# Substitutions in an antibody Fv designed against a thioesterase

The target is a thioesterase from Alphaproteobacteria: MSDMRETFRGIVLPGQCDHFGHLNVRYYAHFFDDGAFHLWSLFGYSLRDMRAQGFHTVVAHTATDYLRELIAGDLFVIRGAFIHLGTKSVRYRQEMWHADTGDLHARQEGVEVFFDPDTRAARALPDAVRATIAPHVVRSPAGQNN

The starting Fv, numbered sequentially along each chain, is: VH: QVQLQESGPGLVKPSETLSLTCTVSGFSIKYQYWHWVRQAPGKGLEWLGVIDDTGLTIYNTPFTSRLTISVDTSKNQFSLKLSSVTAADTAVYYCARSQLGAFDHWGQGTLVTVSS VL: EIVLTQSPDFQSVTPKEKVTITCRASQSVSSELHWYQQKPDQSPKLLIKHVTTLHSGIPSRFSGSGSGTDFTLTINSLEAEDAATYYCQQEYSPDITFGQGTKLEIK

Modelled complex:
């Protein structure tokens, strides 16, 4: 996808693998989580920026498809994009690609809900946040609001 | 091996809808990015849009009002509809697959002529 | 829109010569730039991906270099079969664009 941005790049280490020599599923989640923070930071919304502006996000849902194994020494790249803006939430896509083969190894979608840390309640996207990320949302066919 | 084949009418009247299908064989359409690219006679390549197996799409900005790309995973196919065509839409239409943004597989192309 | 401008538009070349084709982007495309070869009446064929990576099955006489806005495709010892039109393509922006093409002909 042309609006997918590289958010993270790494190498699989032996200590991250299971007894079959494959990247443990927890590390897919680990790297996707790192990628999601970097996705926000590309738009100027690191955790530091969010705190300064008085809002936070929390992950409400994730779904991950695991397509191909990674082994120690494999290089990977994560690309991510926002794919939908709700009233109080955003949906994003992340993809884990093998850096050398170009094969897709995993694909994740996630939903983050905006949260006011002072009131401890869900809140609408700040207008500035919506204005910043809306032009970069990867669009779906009409009627898709997942 | 990924193989792509465009099919559809080679002649379309002005103001009507151009409709093409790309059949993917030798490989599943799932978890891949599928594109339409066209080339007017004697001209360069023009990207039209992309779809994935979940229906997520991006259309090239000039085409957003006329273009629909759709996918049918059960038939291993994706399709193109371009409405309100004019002579300027006469071109060879290619379907293609991308990996990390590079088009590594292309169909053979099909010429669509817009003429009355 | 990111415009890719290739140079030259056309070049008549002699076999075994080194040929250089340039692609200049109107703004940085990082390393998200790819090269294609298209022979008459054929589909485009991927040559080089991500500026420098040779696609599987492509002869080693093809190479790519550059970064940011300035990119180069090089054919180190031209063969007769390399007569074709060459395109650069970026995918850094949401709207994917191609260069206008460079046609190579054999003298």
């Amino acid at each position: 996808m042309s609006d997918m941005r590289e958010t993270f790049r790494g190498i699989v280490l032996p200590g991250q693998c299971d007894h079959f020599g494959h990247l443990n599923v927890r590390y897919y989640a680990h790297f996707f989580d790192d990628g999601a923070f970097h996705l926000w930071s590309l738009f100027g919304y690191s955790l530091r920026d969010m705190r300064a502006q008085g809002f936070h996000t929390v992950v409400a849902h994730t779904a991950t498809d695991y397509l191909r194994e990674l082994i120690a020494g494999d290089l990977f790249v994560i690309r991510g994009a926002f794919i939908h803006l709700g009233t109080k939430s955003v949906r994003y896509r992340q993809e884990m690609w093998h850096a050398d083969t170009g094969d897709l190894h995993a694909r994740q979608e996630g939903v983050e809900v905006f949260f006011d840390p002072d009131t401890r309640a869900a809140r609408a996207l700040p207008d500035a946040v919506r204005a910043t990320i809306a032009p970069h949302v990867v669009r779906s066919p009409a009627g898709q609001n997942n | 091996q990924v193989q792509l084949q465009e099919s559809g009418p080679g002649l379309v009247k002005p103001s009507e809808t151009l409709s093409l299908t790309c059949t993917v064989s030798g490989f599943s359409i799932k978890y891949q990015y599928w594109h339409w690219v066209r080339q007017a006679p004697g001209k360069g390549l023009e990207w039209l849009g992309v779809i994935d197996d979940t229906g997520l799409t991006i259309y090239n900005t000039p085409f957003t009002s006329r273009l629909t790309i759709s996918v049918d995973t059960s038939k291993n196919q994706f399709s193109l509809k371009l409405s309100s065509v004019t002579a300027a839409d006469t071109a060879v239409y290619y379907c293609a697959r991308s990996q990390l943004g590079a088009f590594d597989h292309w169909g053979q192309g099909t010429l669509v002529t817009v003429s009355s | 829109e990111i415009v890719l401008t290739q140079s030259p538009d056309f070049q008549s070349v002699t076999p075994k010569e080194k040929v250089t084709i340039t692609c200049r982007a109107s703004q940085s495309v990082s390393s998200e730039l790819h090269w294609y070869q298209q022979k008459p009446d054929q589909s485009p064929k991927l040559l080089i991906k991500h500026v420098t990576t040779l696609h599987s099955g492509i002869p080693s006489r093809f190479s790519g270099s550059g970064s940011g806005t300035d990119f180069t495709l090089t054919i180190n010892s031209l063969e007769a079969e390399d007569a074709a039109t060459y395109y650069c393509q970026q995918e850094y922006s949401p709207d994917i664009t191609f260069g206008q093409g460079t046609k190579l002909e054999i003298k």

All structures and binding outcomes here are predictions, with no experimental measurements behind them.

## Step 1. Heavy positions 52 and 56

Two substitutions enter CDR-H2: D to T at heavy position 52 and L to F at heavy position 56. On this prediction, they would make binding far weaker, so the starting design remains the parent sequence.

Heavy D52 forms salt bridges with target R93 and R107, while heavy L56 rests against target I83 and V138. The variant cannot be placed reliably on the target. Threonine removes a negative charge and phenylalanine adds bulk, and either could be responsible.

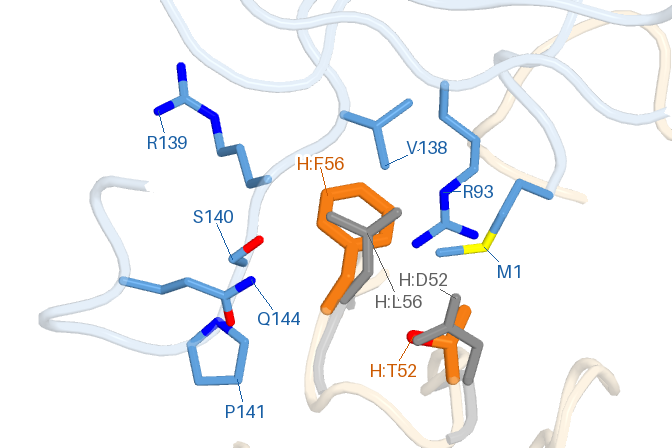
Heavy D52 to T and L56 to F, laid onto the parent's pose near target R93 and V138, with old side chains gray, new ones orange and target residues blue. Each close-up shows one of several predicted models, with close polar atoms joined by dashes; the discussion ignores those that don't recur across predictions.

## Step 2. Heavy position 33

With Y to R at heavy position 33, in CDR-H1, the modelled association seems to deteriorate sharply, and the substitution is dropped.

The tyrosine lies against target M1, E95 and W97 and hydrogen-bonds to E95. Arginine could in principle pair with that glutamate, yet no dependable complex emerges. A complementary charge apparently cannot replace the aromatic ring and its hydroxyl.

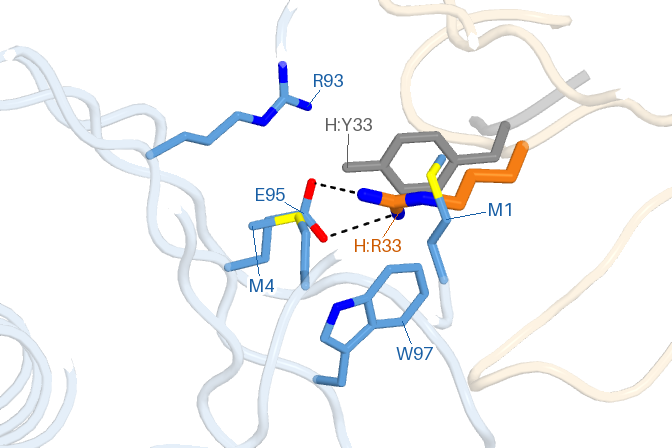
Heavy Y33 to R, with target M1, E95 and W97.

## Step 3. Heavy positions 27, 33 and 57

The heavy chain takes F to L at position 27 and Y to L at position 33 in CDR-H1, plus T to V at position 57 in CDR-H2. If these substitutions are made, the Fv is predicted to bind far worse. None is kept.

Heavy F27 has no stable target contact, and heavy T57 touches target P141 and shares a backbone hydrogen bond with target R139. Valine could keep such a bond, so suspicion falls on the lost tyrosine. The variant's placement is uncertain, however, and this step cannot isolate a cause.

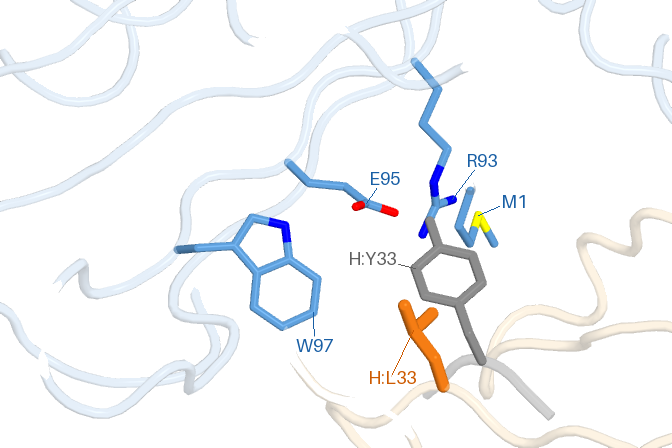
Heavy Y33 to L, with target M1, E95 and W97.

## Step 4. Light position 91

Changing E to Y at light position 91, in CDR-L3, is expected to leave the Fv a weaker binder, so glutamate stays.

Light E91 forms a salt bridge with target R79, which a neutral tyrosine cannot reproduce. That loss is a plausible cause, although the variant's own contacts cannot be assigned with confidence.

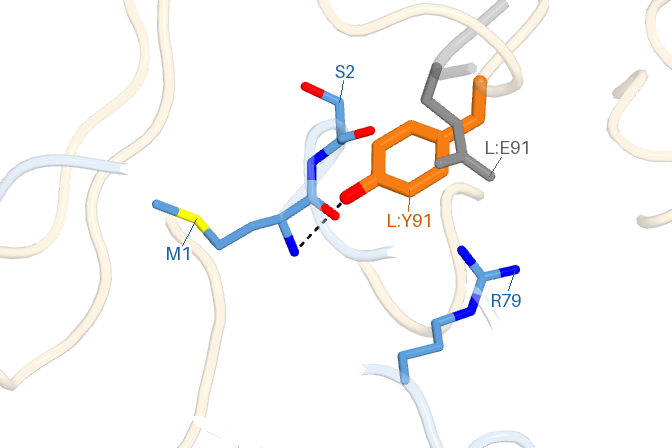
Light E91 to Y, with target M1, S2 and R79.

## Step 5. Heavy positions 27 and 52

This step combines F to Y at heavy position 27 with D to E at heavy position 52. For this variant, we'd expect binding to be far weaker than that of the parent sequence, which stands.

No trustworthy binding mode is found. Glutamate preserves the charge that heavy D52 offers target R93 and R107 but is one methylene longer. Together with step 1, this suggests that both charge and reach matter, though each step includes a second substitution that may contribute.

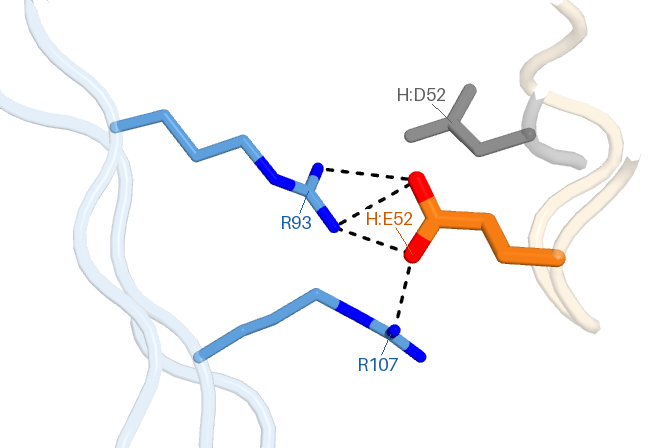
Heavy D52 to E, with target R93 and R107.

## Step 6. Heavy position 31, light positions 93 and 94

Y to H at heavy position 31, in CDR-H1, accompanies S to L at light position 93 and P to T at light position 94, in CDR-L3. On this prediction, the trio would weaken binding greatly, and it is discarded.

Heavy Y31 hydrogen-bonds to target D65 and also leans on target L67 and R107. Light S93 grazes target S2, while light P94 makes a backbone hydrogen bond to it and touches target D3. The variant's orientation is unresolved. A smaller ring, a bulky leucine or a loop loosened by losing proline could each be costly.

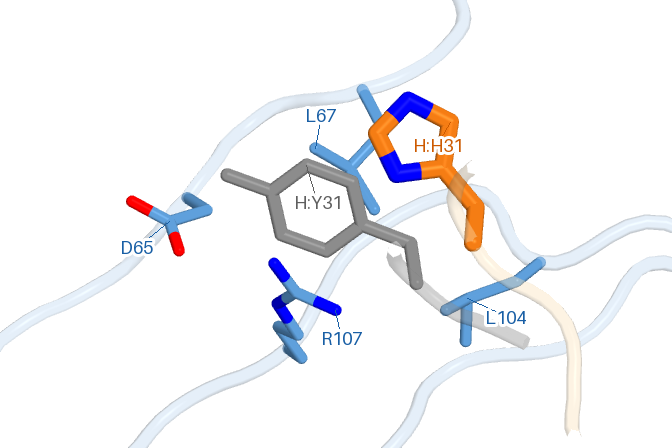
Heavy Y31 to H, with target D65, L67 and R107.

## Step 7. Heavy position 56

With L to R at heavy position 56, the computed association seems to deteriorate severely. Leucine is retained.

Its partners, target I83 and V138, are hydrophobic, and target R93 is nearby. The variant gives no reliable structure of the complex, but a long, positive side chain probably suits these surroundings poorly. A preference for a compact aliphatic residue would also fit step 1.

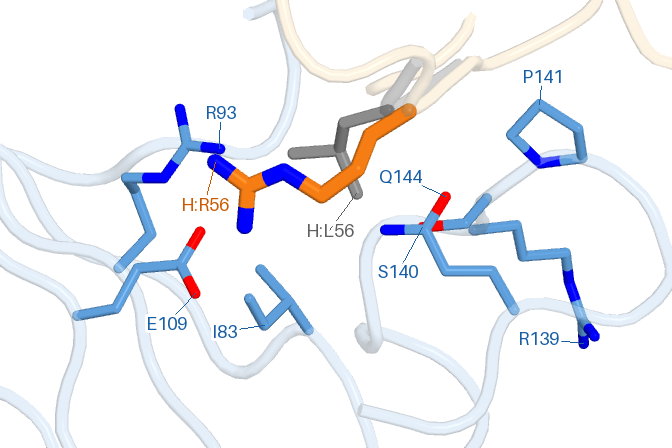
Heavy L56 to R, laid onto the parent's pose near target I83, R93 and E109.

## Step 8. Heavy position 58

If I is changed to Q at heavy position 58, in CDR-H2, the Fv is predicted to bind better. This variant becomes the parent sequence.

Isoleucine sits against target M1 and V138, whereas glutamine hydrogen-bonds to target S2 and D3. An amide can both donate and accept hydrogen bonds, which likely suits this polar stretch of the target's N-terminus.

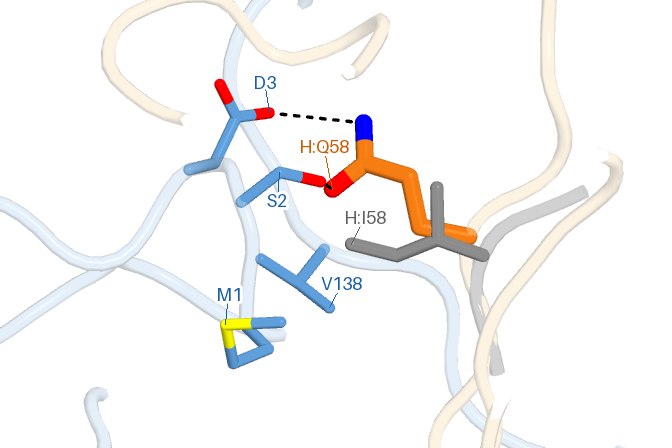
Heavy I58 to Q, with target M1, S2, D3 and V138.

## Step 9. Heavy position 57, light position 93

Changing T to Q at heavy position 57 and S to G at light position 93 is expected to leave the Fv a stronger binder. Both substitutions are carried forward.

Heavy Q57 preserves the backbone hydrogen bond with target R139. Light G93 forms a backbone hydrogen bond to target S2, which serine only brushes, perhaps because glycine allows more backbone conformations. Meanwhile, heavy Q99 loses its bond to the target G102 backbone, and light P94 leaves target D3. Neither substitution can be credited alone.

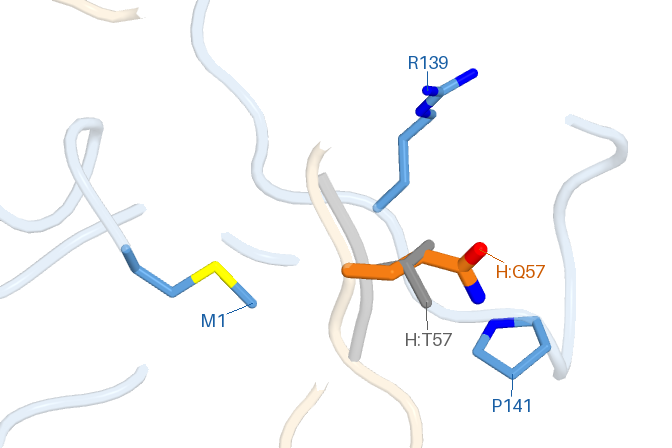
Heavy T57 to Q, with target R139 and P141.

## Step 10. Light position 92

For the variant with Y to F at light position 92, in CDR-L3, we'd expect binding on par with the parent sequence, which keeps its tyrosine.

Tyrosine has only marginal contact with target S2 and R5. Phenylalanine hydrogen-bonds to R5 through its backbone, without evident benefit. The hydroxyl thus appears to contribute little.

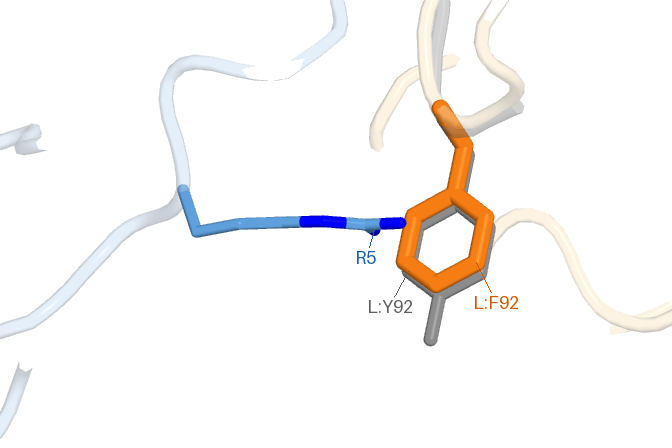
Light Y92 to F, with target R5.

## Step 11. Heavy position 100

On this prediction, L to W at heavy position 100, in CDR-H3, would make binding weaker. It is not adopted.

Leucine nestles among target V77, R79, W97 and G102. Tryptophan keeps most of these partners but exchanges W97 for A99, and heavy Y33 also loses contact with target W97. The larger ring probably disturbs packing there, outweighing the restored hydrogen bond from heavy Q99 to the target G102 backbone.

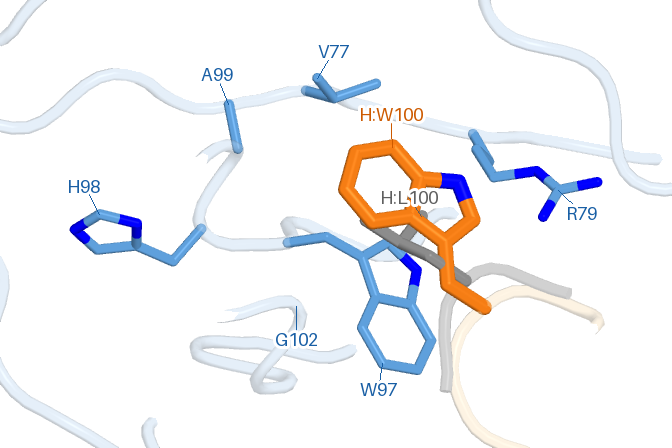
Heavy L100 to W, with target V77, R79, W97 and A99.

## Step 12. Light positions 31, 32 and 96

The light chain takes S to N at position 31 and E to Y at position 32 in CDR-L1, plus I to E at position 96 in CDR-L3. With these, the modelled association seems to improve, and all three join the parent sequence.

The outgoing residues have little or no target contact. Light Y32 now lies against target R79 and hydrogen-bonds to the backbone of target M4 and E6. Light E96 meets target S2, and light N31 skims target R9. Light Y92 also settles against target R5, while heavy Q58 loses its bond to the target S2 backbone and heavy L100 leaves target G102. The new tyrosine's reach is an appealing explanation, but its effect is not isolated.

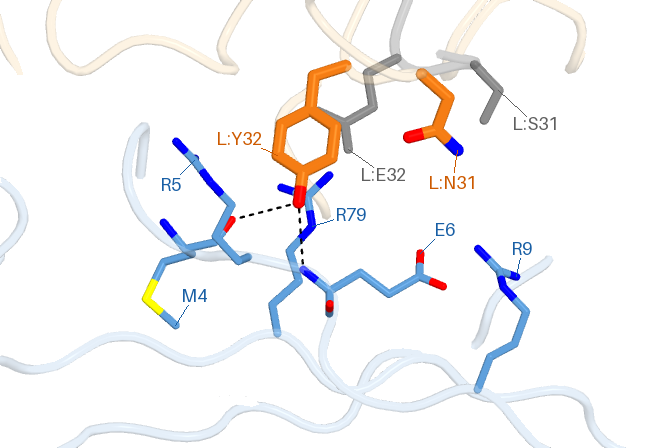
Light E32 to Y and S31 to N, with target M4, E6, R9 and R79.

## Step 13. Heavy position 59

If Y is changed to T at heavy position 59, in CDR-H2, the Fv is predicted to bind about equally well. The parent sequence is unchanged.

Neither side chain engages the target consistently, which probably explains the tolerance. Elsewhere, heavy Q58 gains contact with target V138, and light G93 loses its backbone bond to target S2.

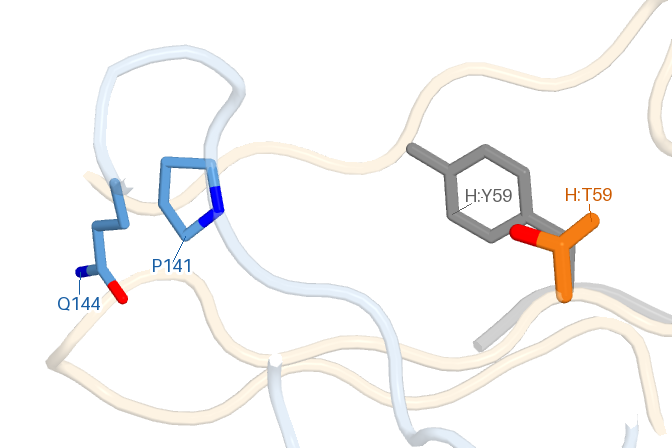
Heavy Y59 to T, with target P141 and Q144.

## Step 14. Heavy position 55

Changing G to E at heavy position 55, in CDR-H2, is expected to leave the Fv about as good a binder, and glycine stays.

Glycine just reaches target R139, whereas glutamate rests on target P141. There seems to be room for a side chain, but its charge finds no salt-bridge partner.

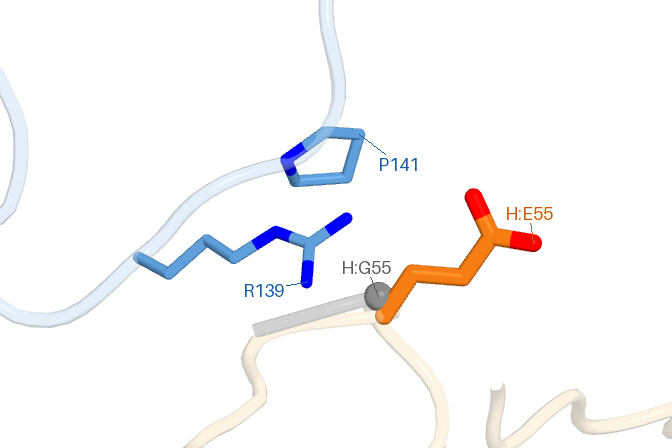
Heavy G55 to E, with target R139 and P141.

## Step 15. Heavy position 33

For Y to L at heavy position 33, now made alone, we'd expect binding to be far weaker than that of the parent sequence. Tyrosine remains.

Leucine keeps contact with target M1 but gives up E95 and W97, including the hydrogen bond. Heavy Y31 also disengages from target D65, and light Y32 loses its bond to the target M4 backbone. New contacts at heavy D52, Q58 and Q99 do not compensate. Consistent with steps 2 and 3, this site appears to need tyrosine's combination of ring and hydroxyl.

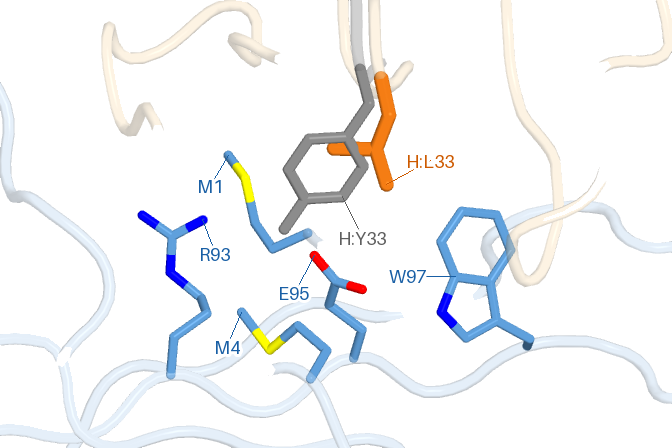
Heavy Y33 to L, with target M1, M4, E95 and W97.

## Step 16. Light position 95

On this prediction, D to P at light position 95, in CDR-L3, would make binding stronger. The substitution is kept.

Both residues only graze target S2, so direct contacts do not explain the gain. Heavy Q58 gains contact with target M1 and a bond to the target S2 backbone, and light P94 closes against S2. Hydrogen bonds from light Y32, Y92 and G93 to target M4, R5 and S2, respectively, disappear. Proline may help indirectly by stiffening the loop or removing a charge.

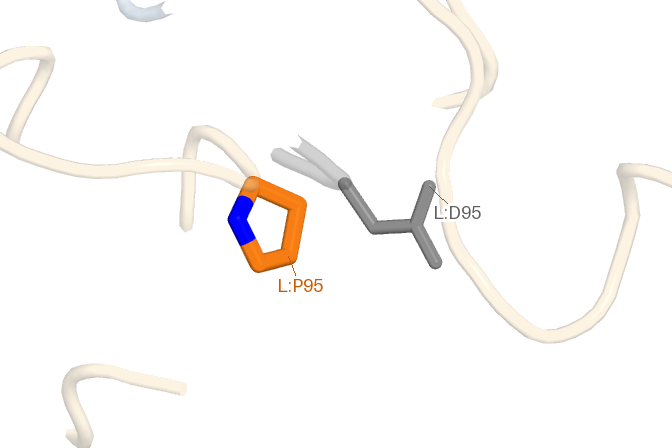
Light D95 to P, with no target residue close enough to be drawn.

## The resulting design

The best design combines heavy Q57 and Q58 with light N31, Y32, G93, P95 and E96. It is predicted to bind far better than the start, with a confidently modelled interface.

Its sequence is: VH: QVQLQESGPGLVKPSETLSLTCTVSGFSIKYQYWHWVRQAPGKGLEWLGVIDDTGLQQYNTPFTSRLTISVDTSKNQFSLKLSSVTAADTAVYYCARSQLGAFDHWGQGTLVTVSS VL: EIVLTQSPDFQSVTPKEKVTITCRASQSVSNYLHWYQQKPDQSPKLLIKHVTTLHSGIPSRFSGSGSGTDFTLTINSLEAEDAATYYCQQEYGPPETFGQGTKLEIK

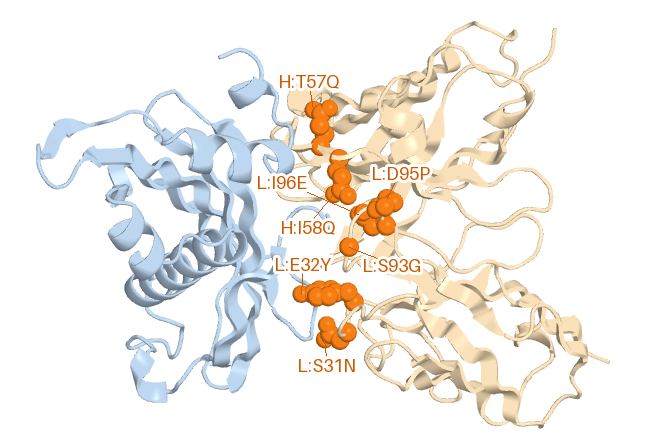
The whole final complex, with the target pale blue, the binder pale orange and side chains that differ from the start as orange spheres.

## What this target wants from a binder

The predictions favor tyrosine at heavy position 33, against target M1, E95 and W97, and leucine at heavy positions 56 and 100, against the nonpolar surfaces around target I83 and W97. Heavy Y31 also appears useful beside target D65, though it is never varied alone.

They also favor acids opposite the target's arginines: light E91 for R79 and, less cleanly tested, a short aspartate at heavy position 52 for R93 and R107. The target's N-terminal segment appears to suit hydrogen-bonding partners, most clearly heavy Q58, with light Y32 and E96 supported only as part of a group. Proline is preferred to aspartate at light position 95.

The substitutions to avoid, on these predictions, are arginine or leucine at heavy position 33, arginine at heavy position 56, tryptophan at heavy position 100 and tyrosine at light position 91. Heavy positions 55 and 59 and light position 92 tolerate the substitutions tried but offer no computed gain.